Mutating a minibinder against an integrase SAM-like domain protein

A phenylalanine near the end of the target chain lies in a largely helical site of mixed nonpolar and charged side chains. The target is an integrase SAM-like N-terminal domain-containing protein from Lachnospiraceae, and the binder has 77 residues. Every structure and binding verdict here comes from computation rather than experiment.

Target: MPRGKAIRNKNGYGTVVKLSGNRRQPYEVRVNTRMDERYYPVYDVLGRYETREEGLIALAEYNKTPYDISNSKMTFRELYQAFYRDKYELSGKSFSQSSKDCTRAAYKHMEQLHDRLYKNLRTNDFKSVFNQTIDNKPISHAMQEHMKSLIVQLDKFAL

Starting binder: SAAARAQLAKILSFLREILEANLTGPAAQFEFHIALKYVRQVMREAPSDELRAMLEEFREEGKDHFVYRGNIEGLFQ

Structure prediction before any mutation:
Amino acid sequence: MPRGKAIRNKNGYGTVVKLSGNRRQPYEVRVNTRMDERYYPVYDVLGRYETREEGLIALAEYNKTPYDISNSKMTFRELYQAFYRDKYELSGKSFSQSSKDCTRAAYKHMEQLHDRLYKNLRTNDFKSVFNQTIDNKPISHAMQEHMKSLIVQLDKFAL
Amino acid sequence: SAAARAQLAKILSFLREILEANLTGPAAQFEFHIALKYVRQVMREAPSDELRAMLEEFREEGKDHFVYRGNIEGLFQ
């Protein structure tokens, strides 16, 4: 049966939880900021407070944050996920499974960079990944070209 | 057309995931913005009463969202 169209209040929104133990600031505020690799919501800690009321105030102030479309605070992982969705899911364009697989494989080869802020990555960081060995084997030239192509596309997407 | 309807449905499904999970961080806001740009593109390139009805349904779903309501209303000027 179809459900109503209204957005459910609270689930995944953010919460104030009381941490166990004898703590000076026992009230922790958790917020949803991103999705994981399987597109499940992930909680981050906004802060810890002495009272529940302080936590609720902090949550309310967080939720008043102006809409901000800047990608300057995005990690490589987050930028890639946005890029992949844009190109392969939202654009309306068709791509072969092989093309999508190449993109995903190139991304996976850069795992050490995934949690870095994209704006902070420099040429030497990418060269370090291109020149890595996996099981004592260098990354193939074909895979290096796929990785370079992905970076070029991410740079264009980020502008 | 059937292609435009399918594309808009995919975009709105993604936007609904963000709303229903209440994802409000920087990455979610960026992706919401990008998806809204595709909504505008579809509506510009293939306007129809069917697509407008789909968009009005989405509008009702997000009209009270504390982060995204203004951007959703911006689709309707």

Each mutant alters the working design, the best binder so far.

Is Gly70Asp predicted to be neutral for binding?

Prediction: Yes, neutral. Neither residue at this helix 4 position makes lasting contact with the target, so the charge has no evident partner. Glycine stays.

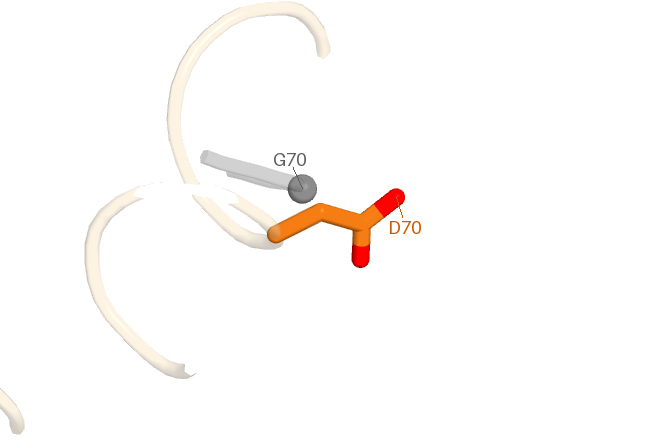
Gly70Asp, with the old residue gray and the new orange; target residues, otherwise blue, are too distant to appear. Dashes in these pictures mark polar contacts in a single prediction; the discussion ignores those that don't recur across predictions.

Should Lys10Glu + Gln29Asn + Phe66Tyr strengthen or weaken the modelled complex?

Prediction: Weaken it greatly, leaving no reliable pose. In helix 2, binder Gln29 hydrogen-bonds to target Tyr67 and Asp68, while binder Phe66 rests on target Asn63. Shortening the glutamine may cost a bond, but no mutation can be singled out.

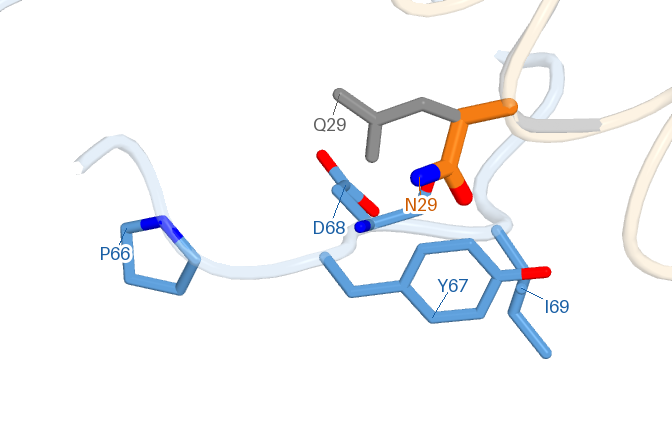
Gln29Asn, overlaid on the earlier pose, with target Tyr67, Asp68 and Ile69.

Should I expect Phe66Pro to leave binding intact, or change it?

Prediction: Leave it intact. This loop residue trades target Asn63 for Tyr13, suggesting that the aromatic ring is dispensable. The working design is unchanged.

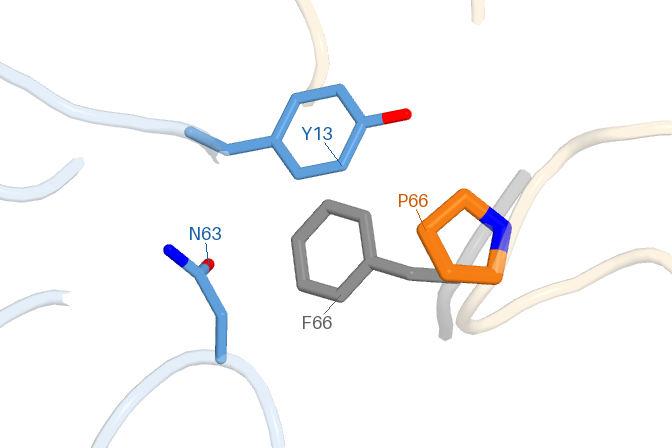
Phe66Pro with target Tyr13 and Asn63.

Does Ala35Leu + Glu57Tyr + Val67Lys favour or disfavour predicted binding?

Prediction: It strongly disfavours it, and the binder cannot be placed with confidence. The original residues, in helix 2, helix 3 and a loop, at most graze the target, so contacts do not explain the loss.

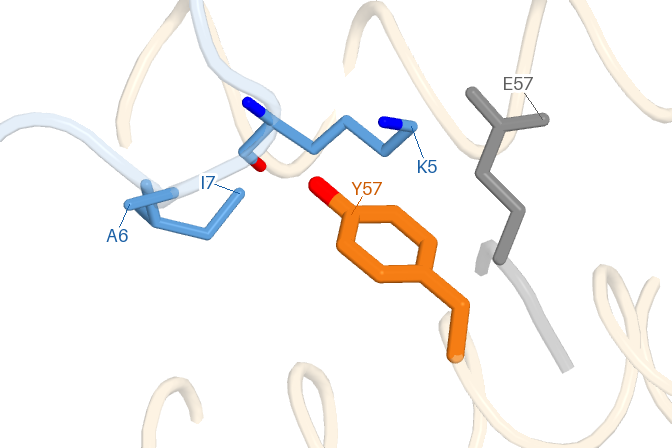
Glu57Tyr, overlaid on the earlier pose, with target Lys5, Ala6 and Ile7.

Is Thr24Ser + Gly25Thr + Phe66Pro expected to be neutral?

Prediction: No, it's beneficial, and all three loop mutations enter the working design. None holds steadily to the target, and binder position 24 loses its hydrogen bond to target Tyr62. The gain may come from a shifted pose, in which binder Arg40 and Gly70 bond to the backbone of target Val45 and Arg48, and binder Arg69 pairs with target Glu54. No single mutation earns the credit.

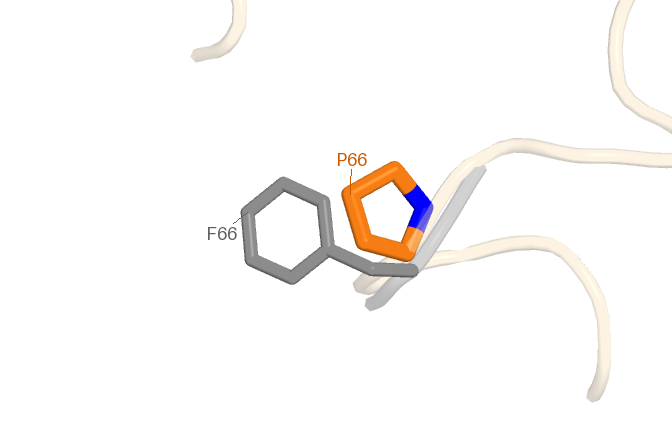
Phe66Pro, with the old binder overlaid on the new pose and no target residue nearby.

Does Lys37Ala + Arg69Trp + Glu73Lys strengthen or weaken the modelled complex?

Prediction: Weakens it severely, with no dependable pose. In helix 4, tryptophan cannot keep the salt bridge to target Glu54, and position 73 reverses charge beside target Gln25. Either may contribute, as may losing binder Lys37 near target Asp44.

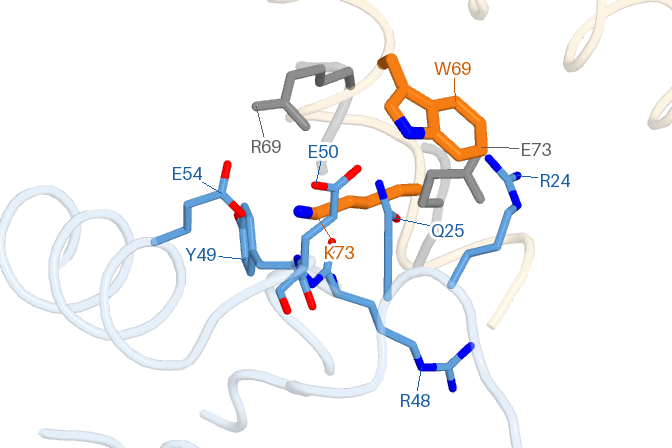
Arg69Trp + Glu73Lys, overlaid on the earlier pose, with target Gln25, Arg48 and Glu54.

Should I expect Leu55Ala to preserve binding, or change it?

Prediction: Change it, much for the worse. The binder docks differently, although neither side chain at this helix 3 position has a steady target partner. The effect is presumably indirect.

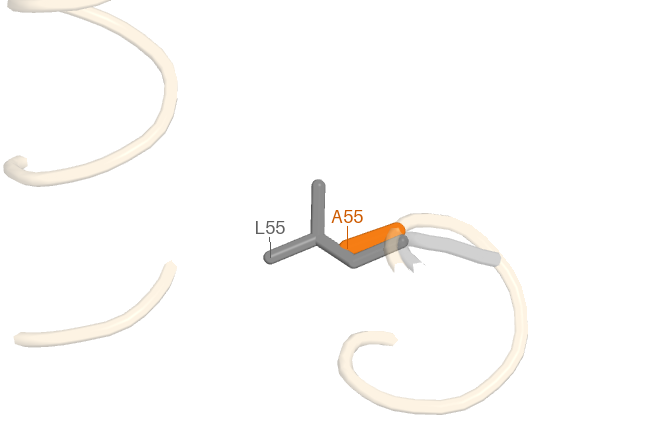
Leu55Ala, with the old binder overlaid on the new pose and no target residue nearby.

Does Asn71Thr favour or disfavour computed binding?

Prediction: It disfavours it. Binder Asn71, in helix 4, hydrogen-bonds to the backbone of target Leu46, whereas threonine only brushes target Tyr67. The amide may support this particular pose, since links to target Val45, Arg48 and Glu54 also go.

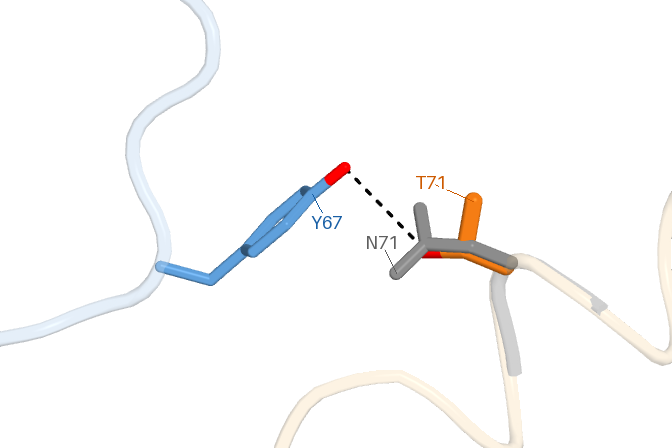
Asn71Thr with target Tyr67, the old binder overlaid on the new pose.

Is Pro26Gly + Arg40Gly + Phe76Tyr neutral for predicted binding?

Prediction: No, it's detrimental. The pose changes, and binder positions 40 and 76 lose hydrogen bonds to target Val45 and Arg48. Two flexible glycines might also loosen helix 2, though the effects cannot be separated.

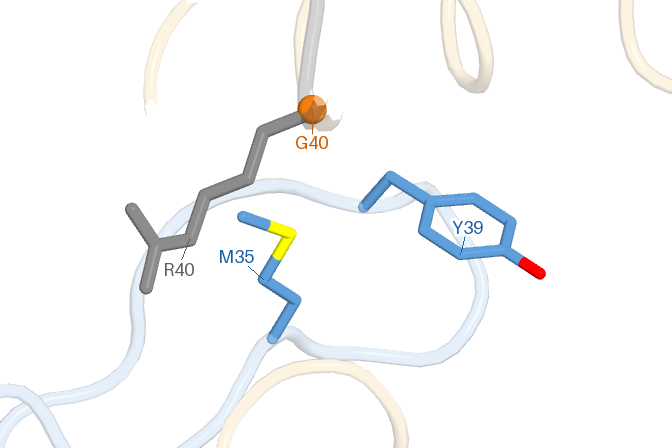
Arg40Gly with target Met35 and Tyr39, the old binder overlaid on the new pose.

Does Phe14Tyr + Pro26Arg + Ala27Arg strengthen or weaken the computed complex?

Prediction: Weakens it sharply, and no convincing pose emerges. Binder Phe14, in helix 1, lies against target Arg85 and Leu90, and binder Ala27, in helix 2, against target Met74 and Glu78. Crowding by a long arginine in alanine's place is one possible cause.

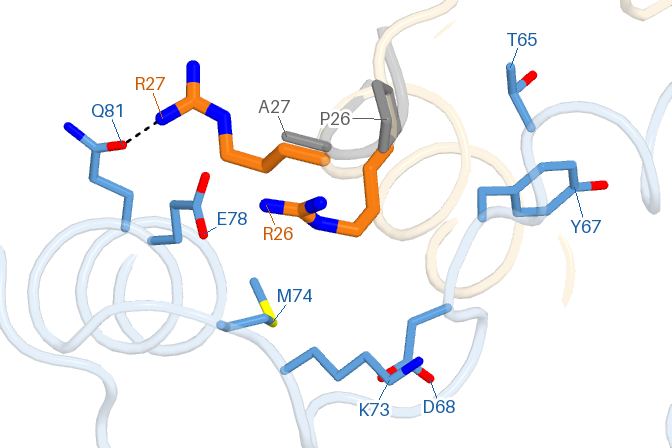
Pro26Arg + Ala27Arg with target Thr65, Lys73, Met74 and Glu78.

Should I expect Tyr38Arg to leave binding intact, or change it?

Prediction: Change it, for the better, and it joins the working design. This helix 2 position exchanges a hydrogen bond with target Asp86 for a salt bridge, keeping contact with target Ser91 but leaving Leu90. Pairing opposite charges probably explains the gain, which comes despite a shift that breaks the links to target Val45, Arg48 and Glu54.

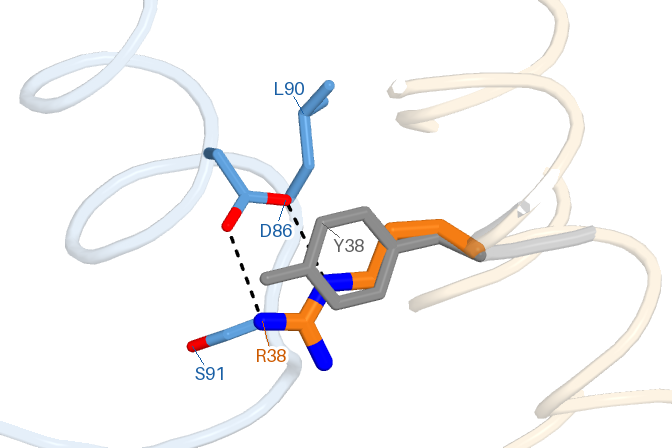
Tyr38Arg with target Asp86, Leu90 and Ser91, the old binder overlaid on the new pose.

Does Ser24Ala + Phe30Leu + Glu31Gln favour or disfavour predicted binding?

Prediction: It heavily disfavours it, and the binder sits differently. In helix 2, leucine misses target Leu79 and Phe157, which the larger ring reaches, and uncharged glutamine loses the salt bridge to target Arg85. Both are plausible causes, while binder Ser24 has little contact to lose.

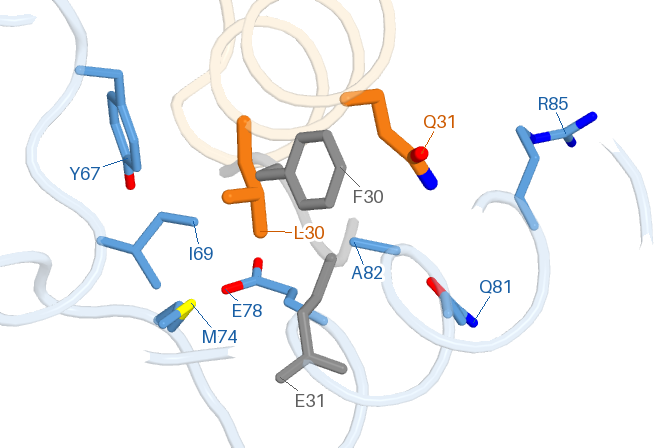
Phe30Leu + Glu31Gln with target Tyr67, Met74, Ala82 and Arg85.

Does Glu31Tyr strengthen or weaken the modelled complex?

Prediction: Weakens it greatly. Tyrosine hydrogen-bonds to target Gln81 and the backbone of target Glu78, but these bonds apparently cannot replace the charge pairing with target Arg85, even though binder Glu17 now engages that arginine.

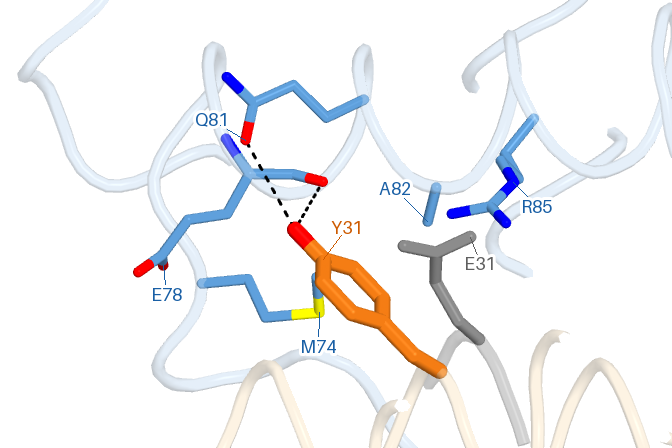
Glu31Tyr with target Glu78, Gln81, Ala82 and Arg85.

Is Glu31Trp + Asp64Leu + Pro66Ile expected to be neutral?

Prediction: No, it's highly detrimental. Tryptophan leans on target Gln81 and Ala82, and the loop isoleucine gains contacts including target Tyr49 and Ile57. The salt bridge from binder position 31 is again missing, a likely though unisolated cause.

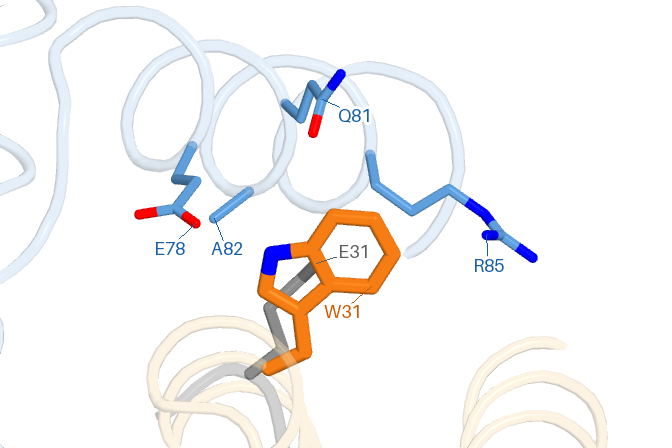
Glu31Trp with target Gln81, Ala82 and Arg85, the old binder overlaid on the new pose.

Should I expect Asn71Leu to preserve binding, or change it?

Prediction: Preserve it. In the current pose, binder Asn71 has no steady target bond to lose, which may explain the tolerance. Leucine meets target Tyr67 without clear benefit and is not kept.

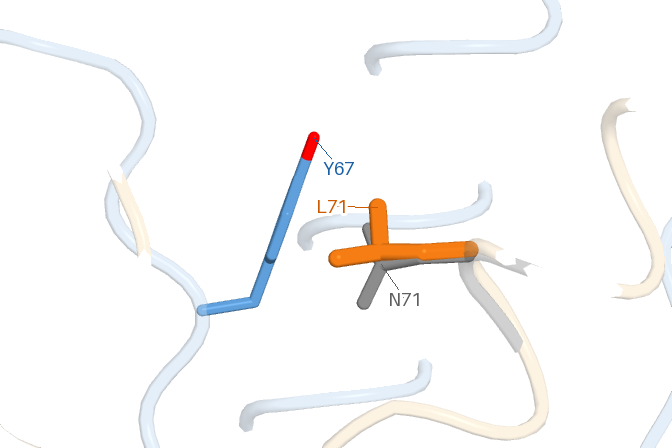
Asn71Leu with target Tyr67, the old binder overlaid on the new pose.

Does Leu55Ala, made on the present working design, favour or disfavour predicted binding?

Prediction: It does neither, and leucine stays. The position still lacks a target partner, so contacts do not explain why the same mutation is costly before Tyr38Arg and tolerated after it.

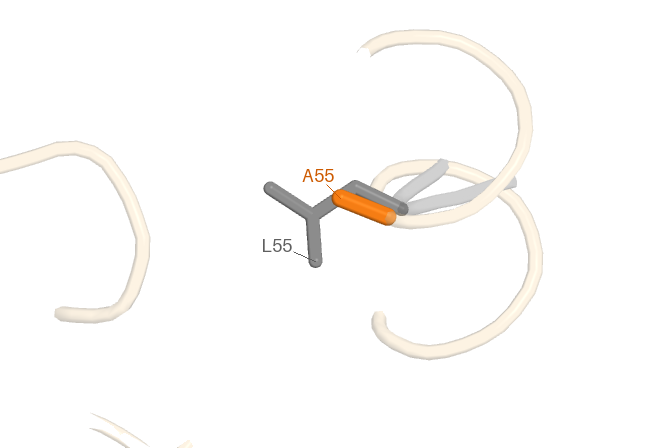
Leu55Ala, with the old binder overlaid on the new pose and no target residue in range.

Does Arg69Gly strengthen or weaken the computed complex?

Prediction: Does neither. Binder Arg69 has already parted from target Glu54, so its removal presumably costs little. The working design stands.

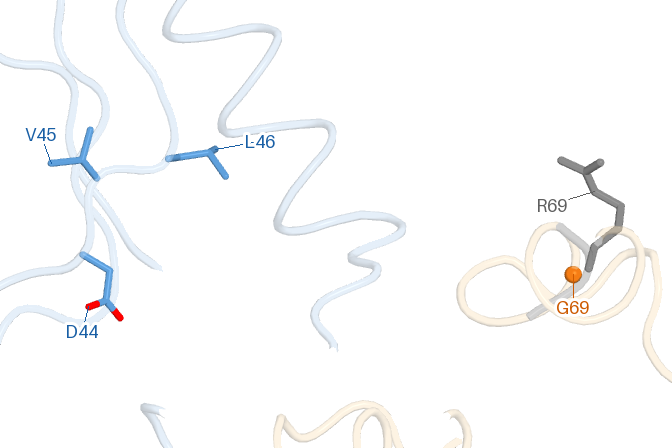
Arg69Gly with target Asp44, Val45 and Leu46.

Should I expect Pro66His + Val67Phe + Gly70Asp to leave binding intact, or change it?

Prediction: Leave it intact. The new loop phenylalanine joins binder Tyr68 and Asn71 against target Tyr67, while histidine and aspartate find no lasting partner. The extra packing brings no clear gain, and the mutant is set aside.

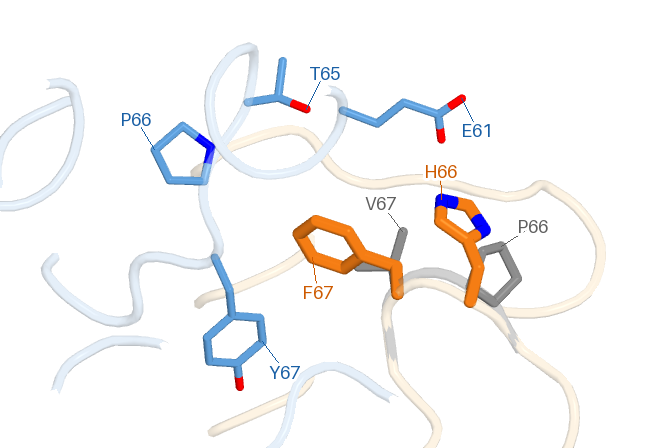
Pro66His + Val67Phe with target Glu61, Thr65 and Tyr67, the old binder overlaid on the new pose.

The best design overall carries Thr24Ser + Gly25Thr + Tyr38Arg + Phe66Pro. It has a confidently modelled interface and is predicted to bind far better than the start.

Final binder: SAAARAQLAKILSFLREILEANLSTPAAQFEFHIALKRVRQVMREAPSDELRAMLEEFREEGKDHPVYRGNIEGLFQ

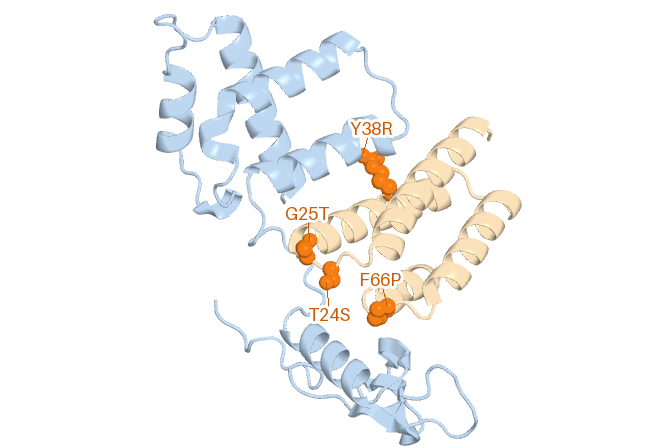
The final complex, with the target pale blue, the binder pale orange and the changed side chains as orange spheres.

What does this target want from a binder?

The predictions favour a helix 2 that combines nonpolar packing with matched charges: glutamate at binder position 31 for target Arg85, and arginine at 38 for target Asp86. A large aromatic at 30 appears to suit target Met74, Leu79, Ala82 and Phe157, though it is never mutated alone. Binder Ile34 adds nonpolar contact with target Phe157. From helix 1, Ile11 and Phe14 cover target Leu90 while binder Gln7 bonds to the nearby target backbone, roles inferred from the structure.

The predictions argue against uncharged replacements at binder position 31 and, less certainly, against a smaller residue at 30 or arginines at 26 and 27. Extra packing on target Tyr67 offers little, and the value of helix 4 contacts seems to depend on the pose.